The target is an ASCH domain-containing protein.

Target sequence: MKKIMFNDQYGLTEAVLDGRKTQTRRIAYKEPFKYYCNCGFFTEGKDKGKLAINDGNEIVAKSTYKIGEVVAVAQRYSDIPFIEEIHPSINTSEGWSNKMFVKSDLMPHQIMITNIRCERLQDISTDDCMKEGIFCSHIEGVHDAYSYDATNDSKRKKWWYRTPIEAYKMLSCKLHLHWGSNPLVFVYDFVQVKTIIQFI

Starting minibinder sequence: DEDEEKIKKEMRRLLWQLQQEGPGNKEKTKEILDQFFEAVKGLDLDSEEFLEIAQNLSPEVRKLFWKRYDKFLAEQ

Here is the predicted structure of the unmutated complex.
Amino acid sequence: MKKIMFNDQYGLTEAVLDGRKTQTRRIAYKEPFKYYCNCGFFTEGKDKGKLAINDGNEIVAKSTYKIGEVVAVAQRYSDIPFIEEIHPSINTSEGWSNKMFVKSDLMPHQIMITNIRCERLQDISTDDCMKEGIFCSHIEGVHDAYSYDATNDSKRKKWWYRTPIEAYKMLSCKLHLHWGSNPLVFVYDFVQVKTIIQFI
Amino acid sequence: DEDEEKIKKEMRRLLWQLQQEGPGNKEKTKEILDQFFEAVKGLDLDSEEFLEIAQNLSPEVRKLFWKRYDKFLAEQ
Repeated sequence: MKKIMFNDQYGLTEAVLDGRKTQTRRIAYKEPFKYYCNCGFFTEGKDKGKLAINDGNEIVAKSTYKIGEVVAVAQRYSDIPFIEEIHPSINTSEGWSNKMFVKSDLMPHQIMITNIRCERLQDISTDDCMKEGIFCSHIEGVHDAYSYDATNDSKRKKWWYRTPIEAYKMLSCKLHLHWGSNPLVFVYDFVQVKTIIQFI
Repeated sequence: DEDEEKIKKEMRRLLWQLQQEGPGNKEKTKEILDQFFEAVKGLDLDSEEFLEIAQNLSPEVRKLFWKRYDKFLAEQ
């Protein structure tokens, strides 16, 4: 089972686990020239169900994940309740504090990839900004406000924007997606697979 | 894949070296970063994985990491 990572500094893992984030963008092809690119799914072999980008000459990118694939949401072992009771000495693992080194079979949460498409990063819609986990709050007597910080904590100081797209633009900069170059991205839609944490 | 596991071991070693580097050894840090980004060409790392790696680095090393990452993206 593959892992998928979300940023913890801006609460994106929390937003996925809470069901607020159902979509993620990943850089597919950073080309400054606007050429015709065609996208299509692999229909056979080991890459069946992955989306490919062709620049007119060759495949220049393929998606990491497949449609229908179940992938583990990466969490640090230190963030998983009761992990030391189930796996003694897990706190000596590099995965204790670093999600790069966690094992997918120890992750309590999974998502299923339901759709993959290719878009330019700046073509993100207002609705898709919300699916990316942009946090909305109503400022009494003013208007709705939006933040790239998806953390659901009333004590958290956040920076607020007037539109979801302004907030997502800032998130994209924090995530190093290179908003200004408007790269091609893979857009993954997903649903949470319900997993009951078993107490032994 | 055995080749992928070899690349992951090299990536882990280079990340450990980066974490040991202090702010005063910029030239050594740049050498390690060049090796790291060359090694990970054989892996299917996405933008969030690079972000996770960077966030485990010191602020000074992280700045150099992002500068080198921009070059890596332009080479693809």

All structures and binding outcomes here are predictions drawn from modeled interfaces, not measurements.

## Round 1

The replacement p.Trp66Arg, in helix 4 of the binder, is expected to reduce affinity sharply relative to the starting design, which remains the current lead. Binder Trp66 rests against target His176, whereas the arginine variant cannot be placed reliably on the target. The broad indole ring may give the histidine a packing surface that a flexible, charged side chain does not reproduce.

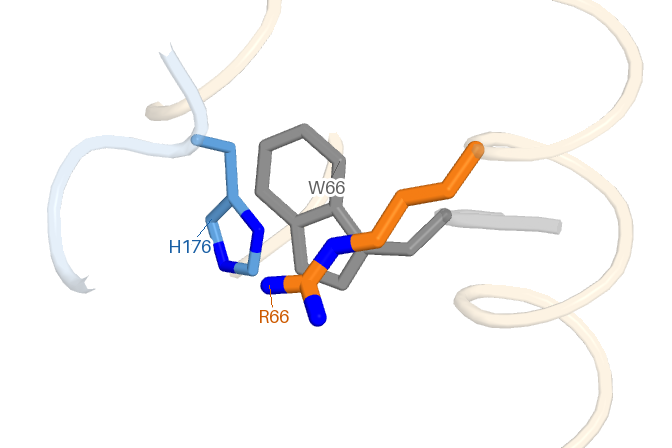
Close-up of p.Trp66Arg, with the old side chain in gray, the new one in orange and target His176 in blue. Only one of the repeated predictions is pictured each time, with dashes for its possible hydrogen bonds; only those that persist from model to model count as bonds in the text.

## Round 2

With p.Leu51Met, in helix 3, the predicted effect is neutral. Binder Leu51 packs against target Asn7 and Leu175, while methionine only grazes these and target Gln9, Lys174 and His176. A wider spread of light contacts may compensate for the loss of closer packing. Leucine is retained.

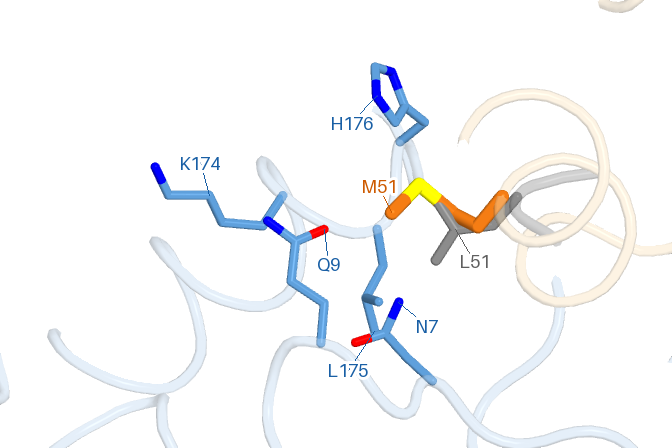
The p.Leu51Met site with target Asn7, Gln9, Lys174, Leu175 and His176.

## Round 3

The loop replacement p.Asp46Arg underperforms the current lead in silico. Binder Asp46 forms a salt bridge with target Arg26, but the incoming arginine merely brushes target Thr64 and Tyr65. Binder Asp44 also loses its hydrogen bond and packing with target Thr64, and binder Leu73 its packing with target Lys30. Reversing the charge beside a target arginine probably unsettles the loop, and aspartate stays.

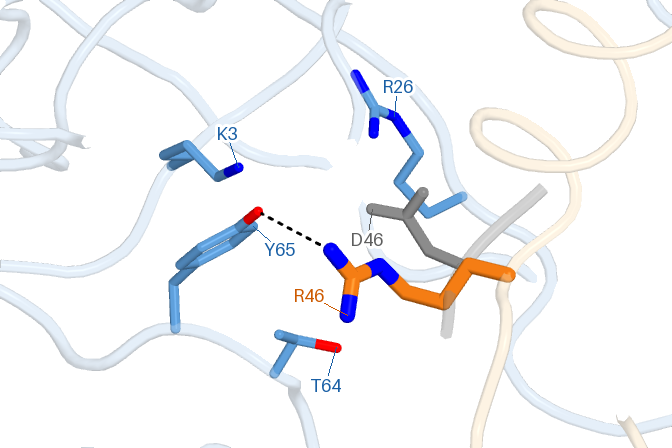
View of p.Asp46Arg with target Lys3, Arg26, Thr64 and Tyr65.

## Round 4

For p.Met11Arg, in helix 1, the predicted effect is negative, so methionine is kept. Both side chains lie against target Met100. Around that same target residue, binder Leu15 gains a contact and binder Glu49 loses one. This exchange does not clearly explain the result, although a charged group may be a poorer neighbor for the nonpolar target methionine.

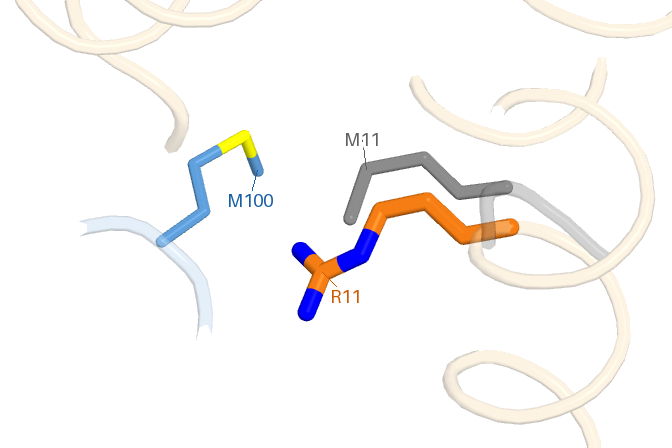
The replacement p.Met11Arg beside target Met100.

## Round 5

In helix 4, p.Trp66Lys is expected to reduce affinity and is set aside. The current lead has binder Trp66 against target His176, but the lysine variant yields no dependable bound arrangement. Like arginine, lysine puts a positive charge in place of an aromatic ring. The contacts do not reveal why its penalty is the milder one.

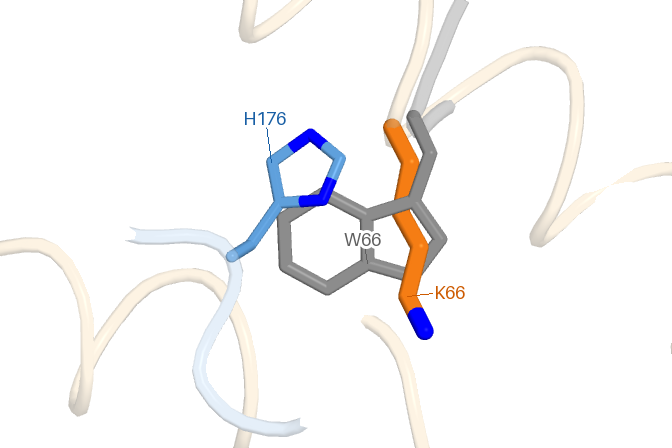
Close-up of p.Trp66Lys with target His176.

## Round 6

The variant carrying p.Trp66Ser underperforms by a wide margin in silico. Serine is too small to cover target His176 as tryptophan does, and the position of this variant on the target is uncertain. Since a neutral side chain also fares badly, loss of the large ring is a likelier common cause at this site than added charge. Binder Trp66 remains.

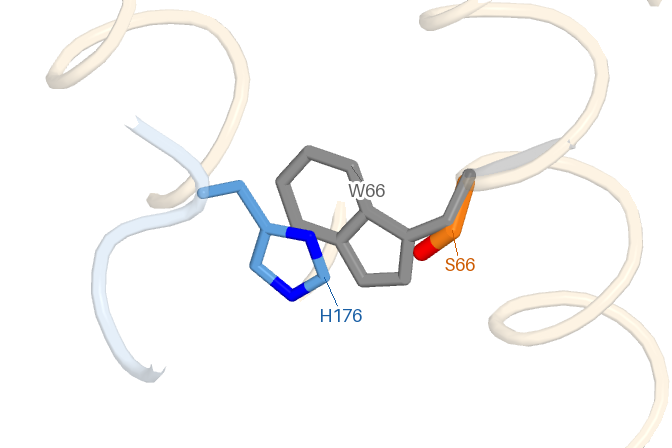
The p.Trp66Ser variant laid onto the earlier design's pose, with target His176.

## Round 7

The predicted effect of p.Glu52Lys, in helix 3, is strongly negative. Binder Glu52 sits against target Met5, Lys99 and Met100 and hydrogen bonds to the Lys99 backbone. With lysine, no trustworthy complex emerges. Lysine reverses the charge and cannot accept a hydrogen bond as a carboxylate does, and either difference could be responsible. Glutamate is kept.

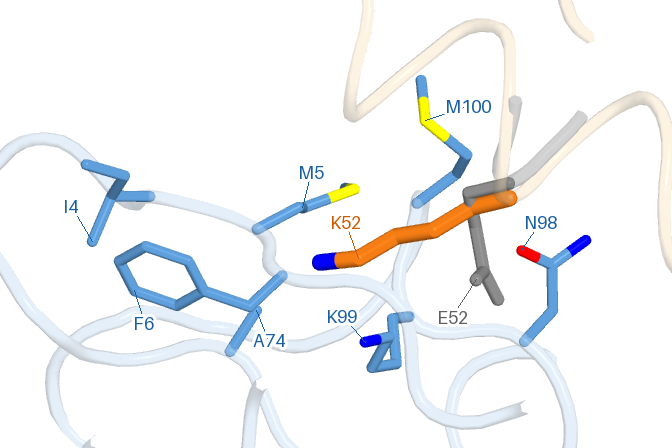
The p.Glu52Lys variant superimposed on the earlier design's pose, with target residues including Met5, Asn98, Lys99 and Met100.

## Round 8

At the start of helix 3, p.Ser47Val underperforms in silico and is not adopted. Binder Ser47 lightly touches target Arg26, Ile27 and Leu177, and valine makes similarly faint contact with target Arg26, Leu175, His176 and Leu177. Binder Leu45 gains packing against target Met100, but binder Asp44 loses its hydrogen bond and packing with target Thr64. The branched side chain may displace the preceding loop.

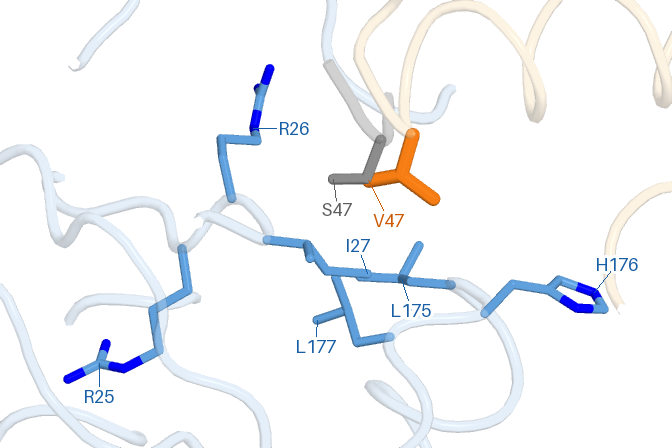
The p.Ser47Val site with target Arg25 to Ile27 and Leu175 to Leu177.

## Round 9

At the same position, p.Ser47Met is expected to reduce affinity. Methionine settles against target Leu175 and His176, making fuller contact than serine. However, binder Asp44 again parts from target Thr64, and binder Leu73 no longer packs against target Lys30. Together, the valine and methionine results suggest that nonpolar bulk here costs more in neighboring interactions than it gains locally. Serine stays.

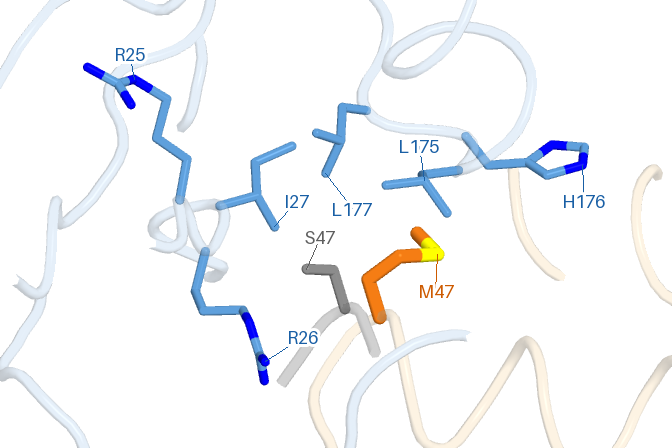
View of p.Ser47Met with target Arg25 to Ile27 and Leu175 to Leu177.

## Round 10

The helix 4 replacement p.Asp70Glu performs about as well as the current lead in silico. Binder Asp70 hydrogen bonds to target His178, and glutamate preserves that bond while adding packing against the same residue. Either acidic side chain appears able to reach the histidine, with no evident benefit from extra length. Aspartate is retained.

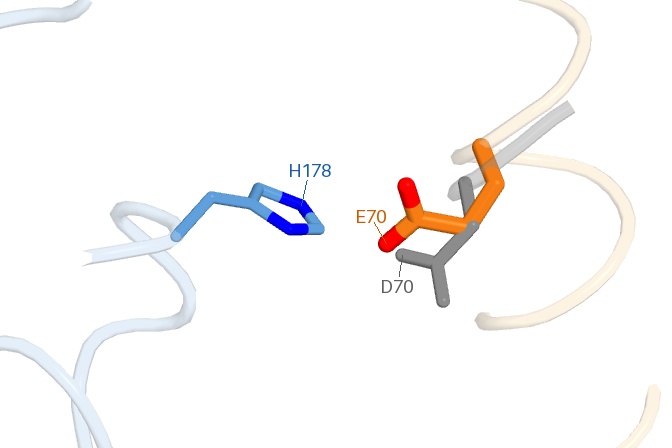
The replacement p.Asp70Glu beside target His178.

## Round 11

In helix 3, p.Glu48Trp is expected to reduce affinity greatly and is dropped. Binder Glu48 lies against target Met5, Phe6 and Arg26 and hydrogen bonds to the backbone of target Asn7. The tryptophan variant has no reliably modeled binding mode, so its contacts are unknown. Its rigid, fused rings may be too bulky or wrongly shaped for this site.

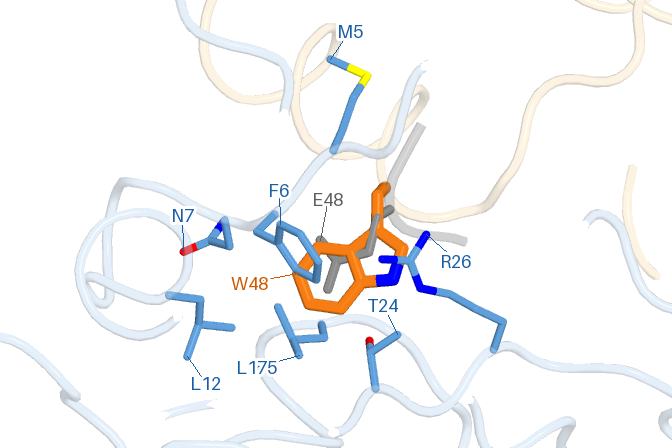
Close-up of p.Glu48Trp with target Met5, Phe6, Asn7, Leu12, Thr24, Arg26 and Leu175.

## Round 12

Near the end of helix 4, p.Leu73Gly leaves predicted affinity essentially unchanged. Binder Leu73 leans on target Lys30 and His178, whereas glycine keeps only a glancing contact with Lys30. Removing the whole side chain has little consequence, suggesting that this packing contributes little. The current lead keeps leucine.

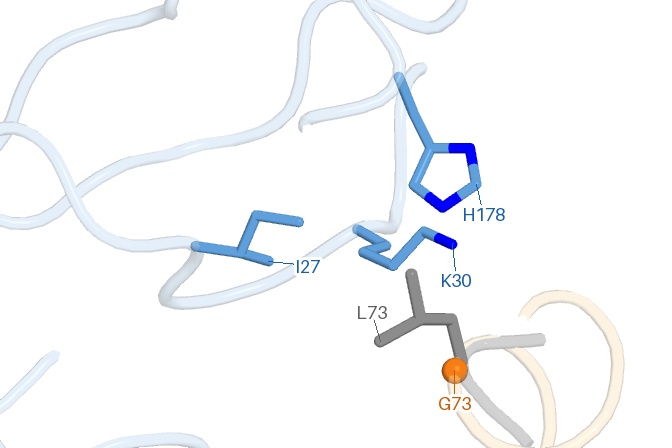
The p.Leu73Gly site with target Ile27, Lys30 and His178.

## Round 13

For the loop replacement p.Leu45Thr, the predicted effect is strongly negative. Binder Leu45 only skims target Met100, yet the threonine variant cannot be positioned with confidence. So slight a contact does not explain so large a loss. Leucine, which is retained, may support the binder's own loop structure in a way that the smaller, more polar threonine cannot.

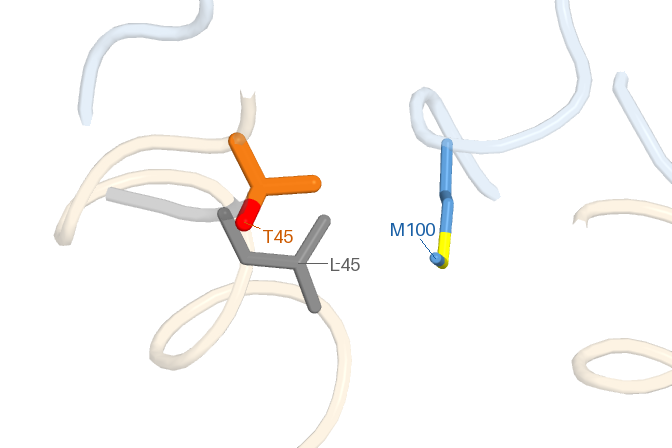
View of p.Leu45Thr with target Met100.

## Round 14

In helix 3, p.Asn56His is expected to enhance affinity greatly. Binder Asn56 scarcely reaches target Ser97 and Asn98. Histidine hydrogen bonds to the Ser97 backbone and to Asn98, and also packs against the latter. Elsewhere, binder Ser47 gains a hydrogen bond to the backbone of target Leu175, and binder Leu51 gains packing against target His176.

The imidazole ring combines hydrogen bonding nitrogens with a flat surface, which plausibly suits this polar patch and helps seat the whole helix. The His56 variant becomes the current lead.

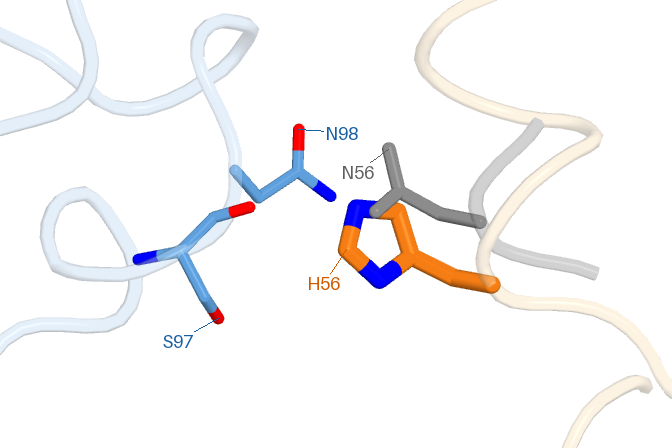
The replacement p.Asn56His beside target Ser97 and Asn98.

## Round 15

The predicted effect of p.Leu15Tyr, in helix 1, is neutral relative to the current lead, which now carries His56. Tyrosine preserves the packing of binder Leu15 against target Phe101 and adds a hydrogen bond to target Asn98. Meanwhile, binder Met11 loses its packing with target Met100 and Phe101, and binder Arg12 its salt bridge with target Glu94. The gain and losses seem to cancel, and leucine stays.

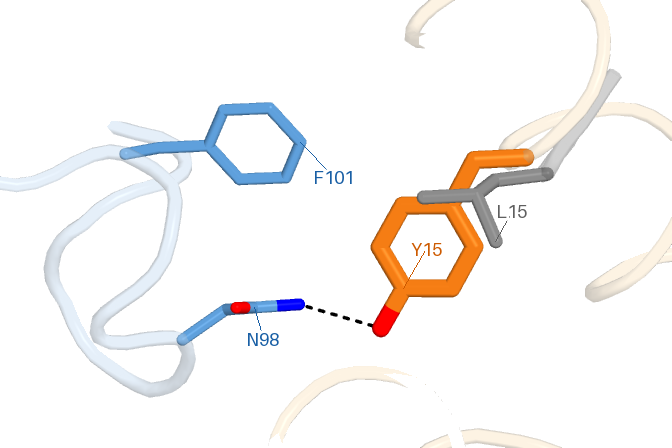
Close-up of p.Leu15Tyr with target Asn98 and Phe101.

## Round 16

Also in helix 1, p.Trp16Arg roughly matches the current lead in silico and is not carried forward. Binder Trp16 has no persistent contact with the target, while arginine forms a salt bridge with target Glu94. That glutamate already pairs with binder Arg12, so another positive partner may add little, particularly if water competes for the charges.

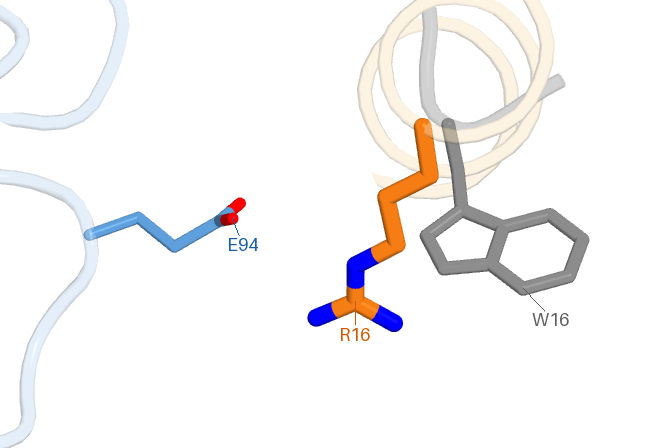
The p.Trp16Arg site with target Glu94.

## Round 17

The helix 3 replacement p.Ile53Thr underperforms in silico. Binder Ile53 packs against target Met100, which threonine hardly touches. The hydrogen bond from binder Ser47 to the target Leu175 backbone also disappears, as does the packing of binder Leu51 against target His176. Isoleucine probably supplies nonpolar bulk that both covers the methionine and steadies the helix, and it is kept.

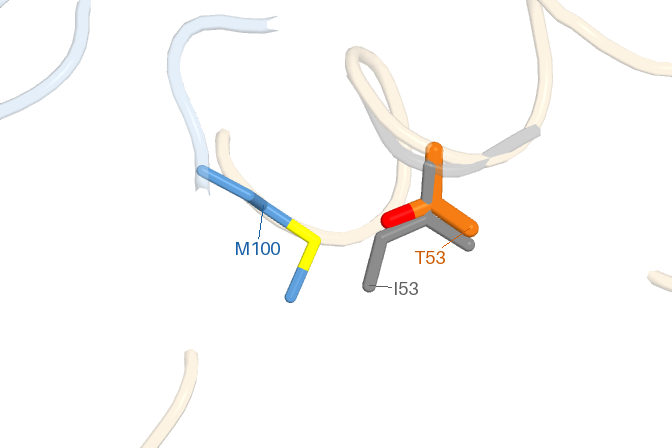
View of p.Ile53Thr with target Met100.

## Round 18

The variant carrying p.Glu48Tyr, in helix 3, outperforms the current lead in silico. Binder Glu48 packs against target Met5, Phe6, Asn7 and Arg26 and hydrogen bonds to the Asn7 backbone. Tyrosine gives up that bond but keeps the packing and extends it to target Leu12 and Leu175.

Better filling of this largely nonpolar site seems to outweigh the lost bond. The contrast with tryptophan suggests that a single ring fits where fused rings do not. Tyr48 is carried forward alongside His56.

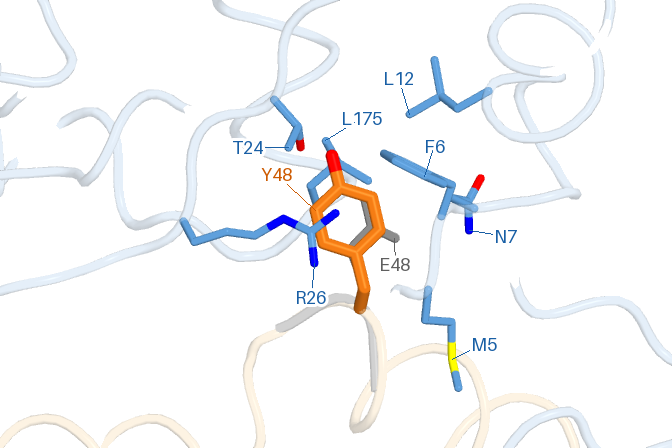
Close-up of p.Glu48Tyr with target Met5, Phe6, Asn7, Leu12, Thr24, Arg26 and Leu175.

## Final design

The best design overall combines p.Glu48Tyr and p.Asn56His. It far outperforms the starting design in silico, and its interface is predicted with confidence.

Final sequence: DEDEEKIKKEMRRLLWQLQQEGPGNKEKTKEILDQFFEAVKGLDLDSYEFLEIAQHLSPEVRKLFWKRYDKFLAEQ

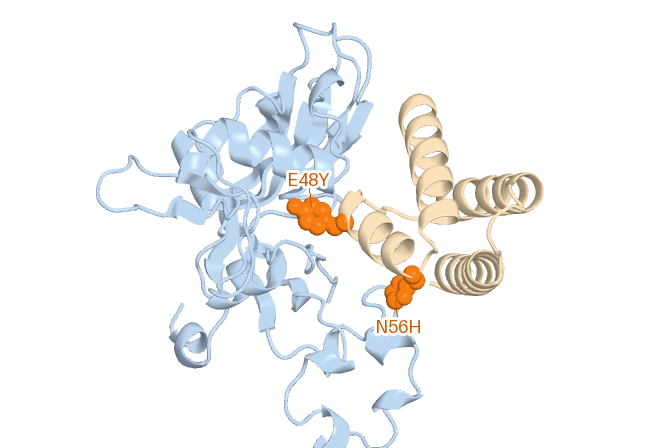
The whole final complex, with the target in pale blue, the binder in pale orange and the side chains introduced by p.Glu48Tyr and p.Asn56His as orange spheres.

## What the predictions favor

The predictions favor an interface centered on binder helix 3. Position 48 does best with tyrosine, whose ring lies among target Met5, Phe6, Leu12 and Leu175. Position 56 benefits from histidine, which both packs and hydrogen bonds at target Ser97 and Asn98. Between them, position 53 favors nonpolar isoleucine against target Met100. Position 52 favors glutamate, which in the final model bonds to the target Lys99 backbone and forms a salt bridge with target Arg76, despite lying near the like charge of target Asp8.

Around this helix, the models favor aromatic Trp66 against target His176, acidic Asp46 opposite target Arg26, and nonpolar Met11 and Leu45 near target Met100. Small, polar serine suits binder position 47, perhaps because it lets binder Asp44 stay on target Thr64. Binder positions 15, 16, 51, 70 and 73 each tolerate the one alternative tried, and an added hydrogen bond or salt bridge does not by itself ensure higher predicted affinity.

The binder changes to avoid, according to the predictions, are positive residues at positions 11, 46 and 52, loss of the ring at 66, threonine at 45 or 53, nonpolar bulk at 47, and tryptophan at 48.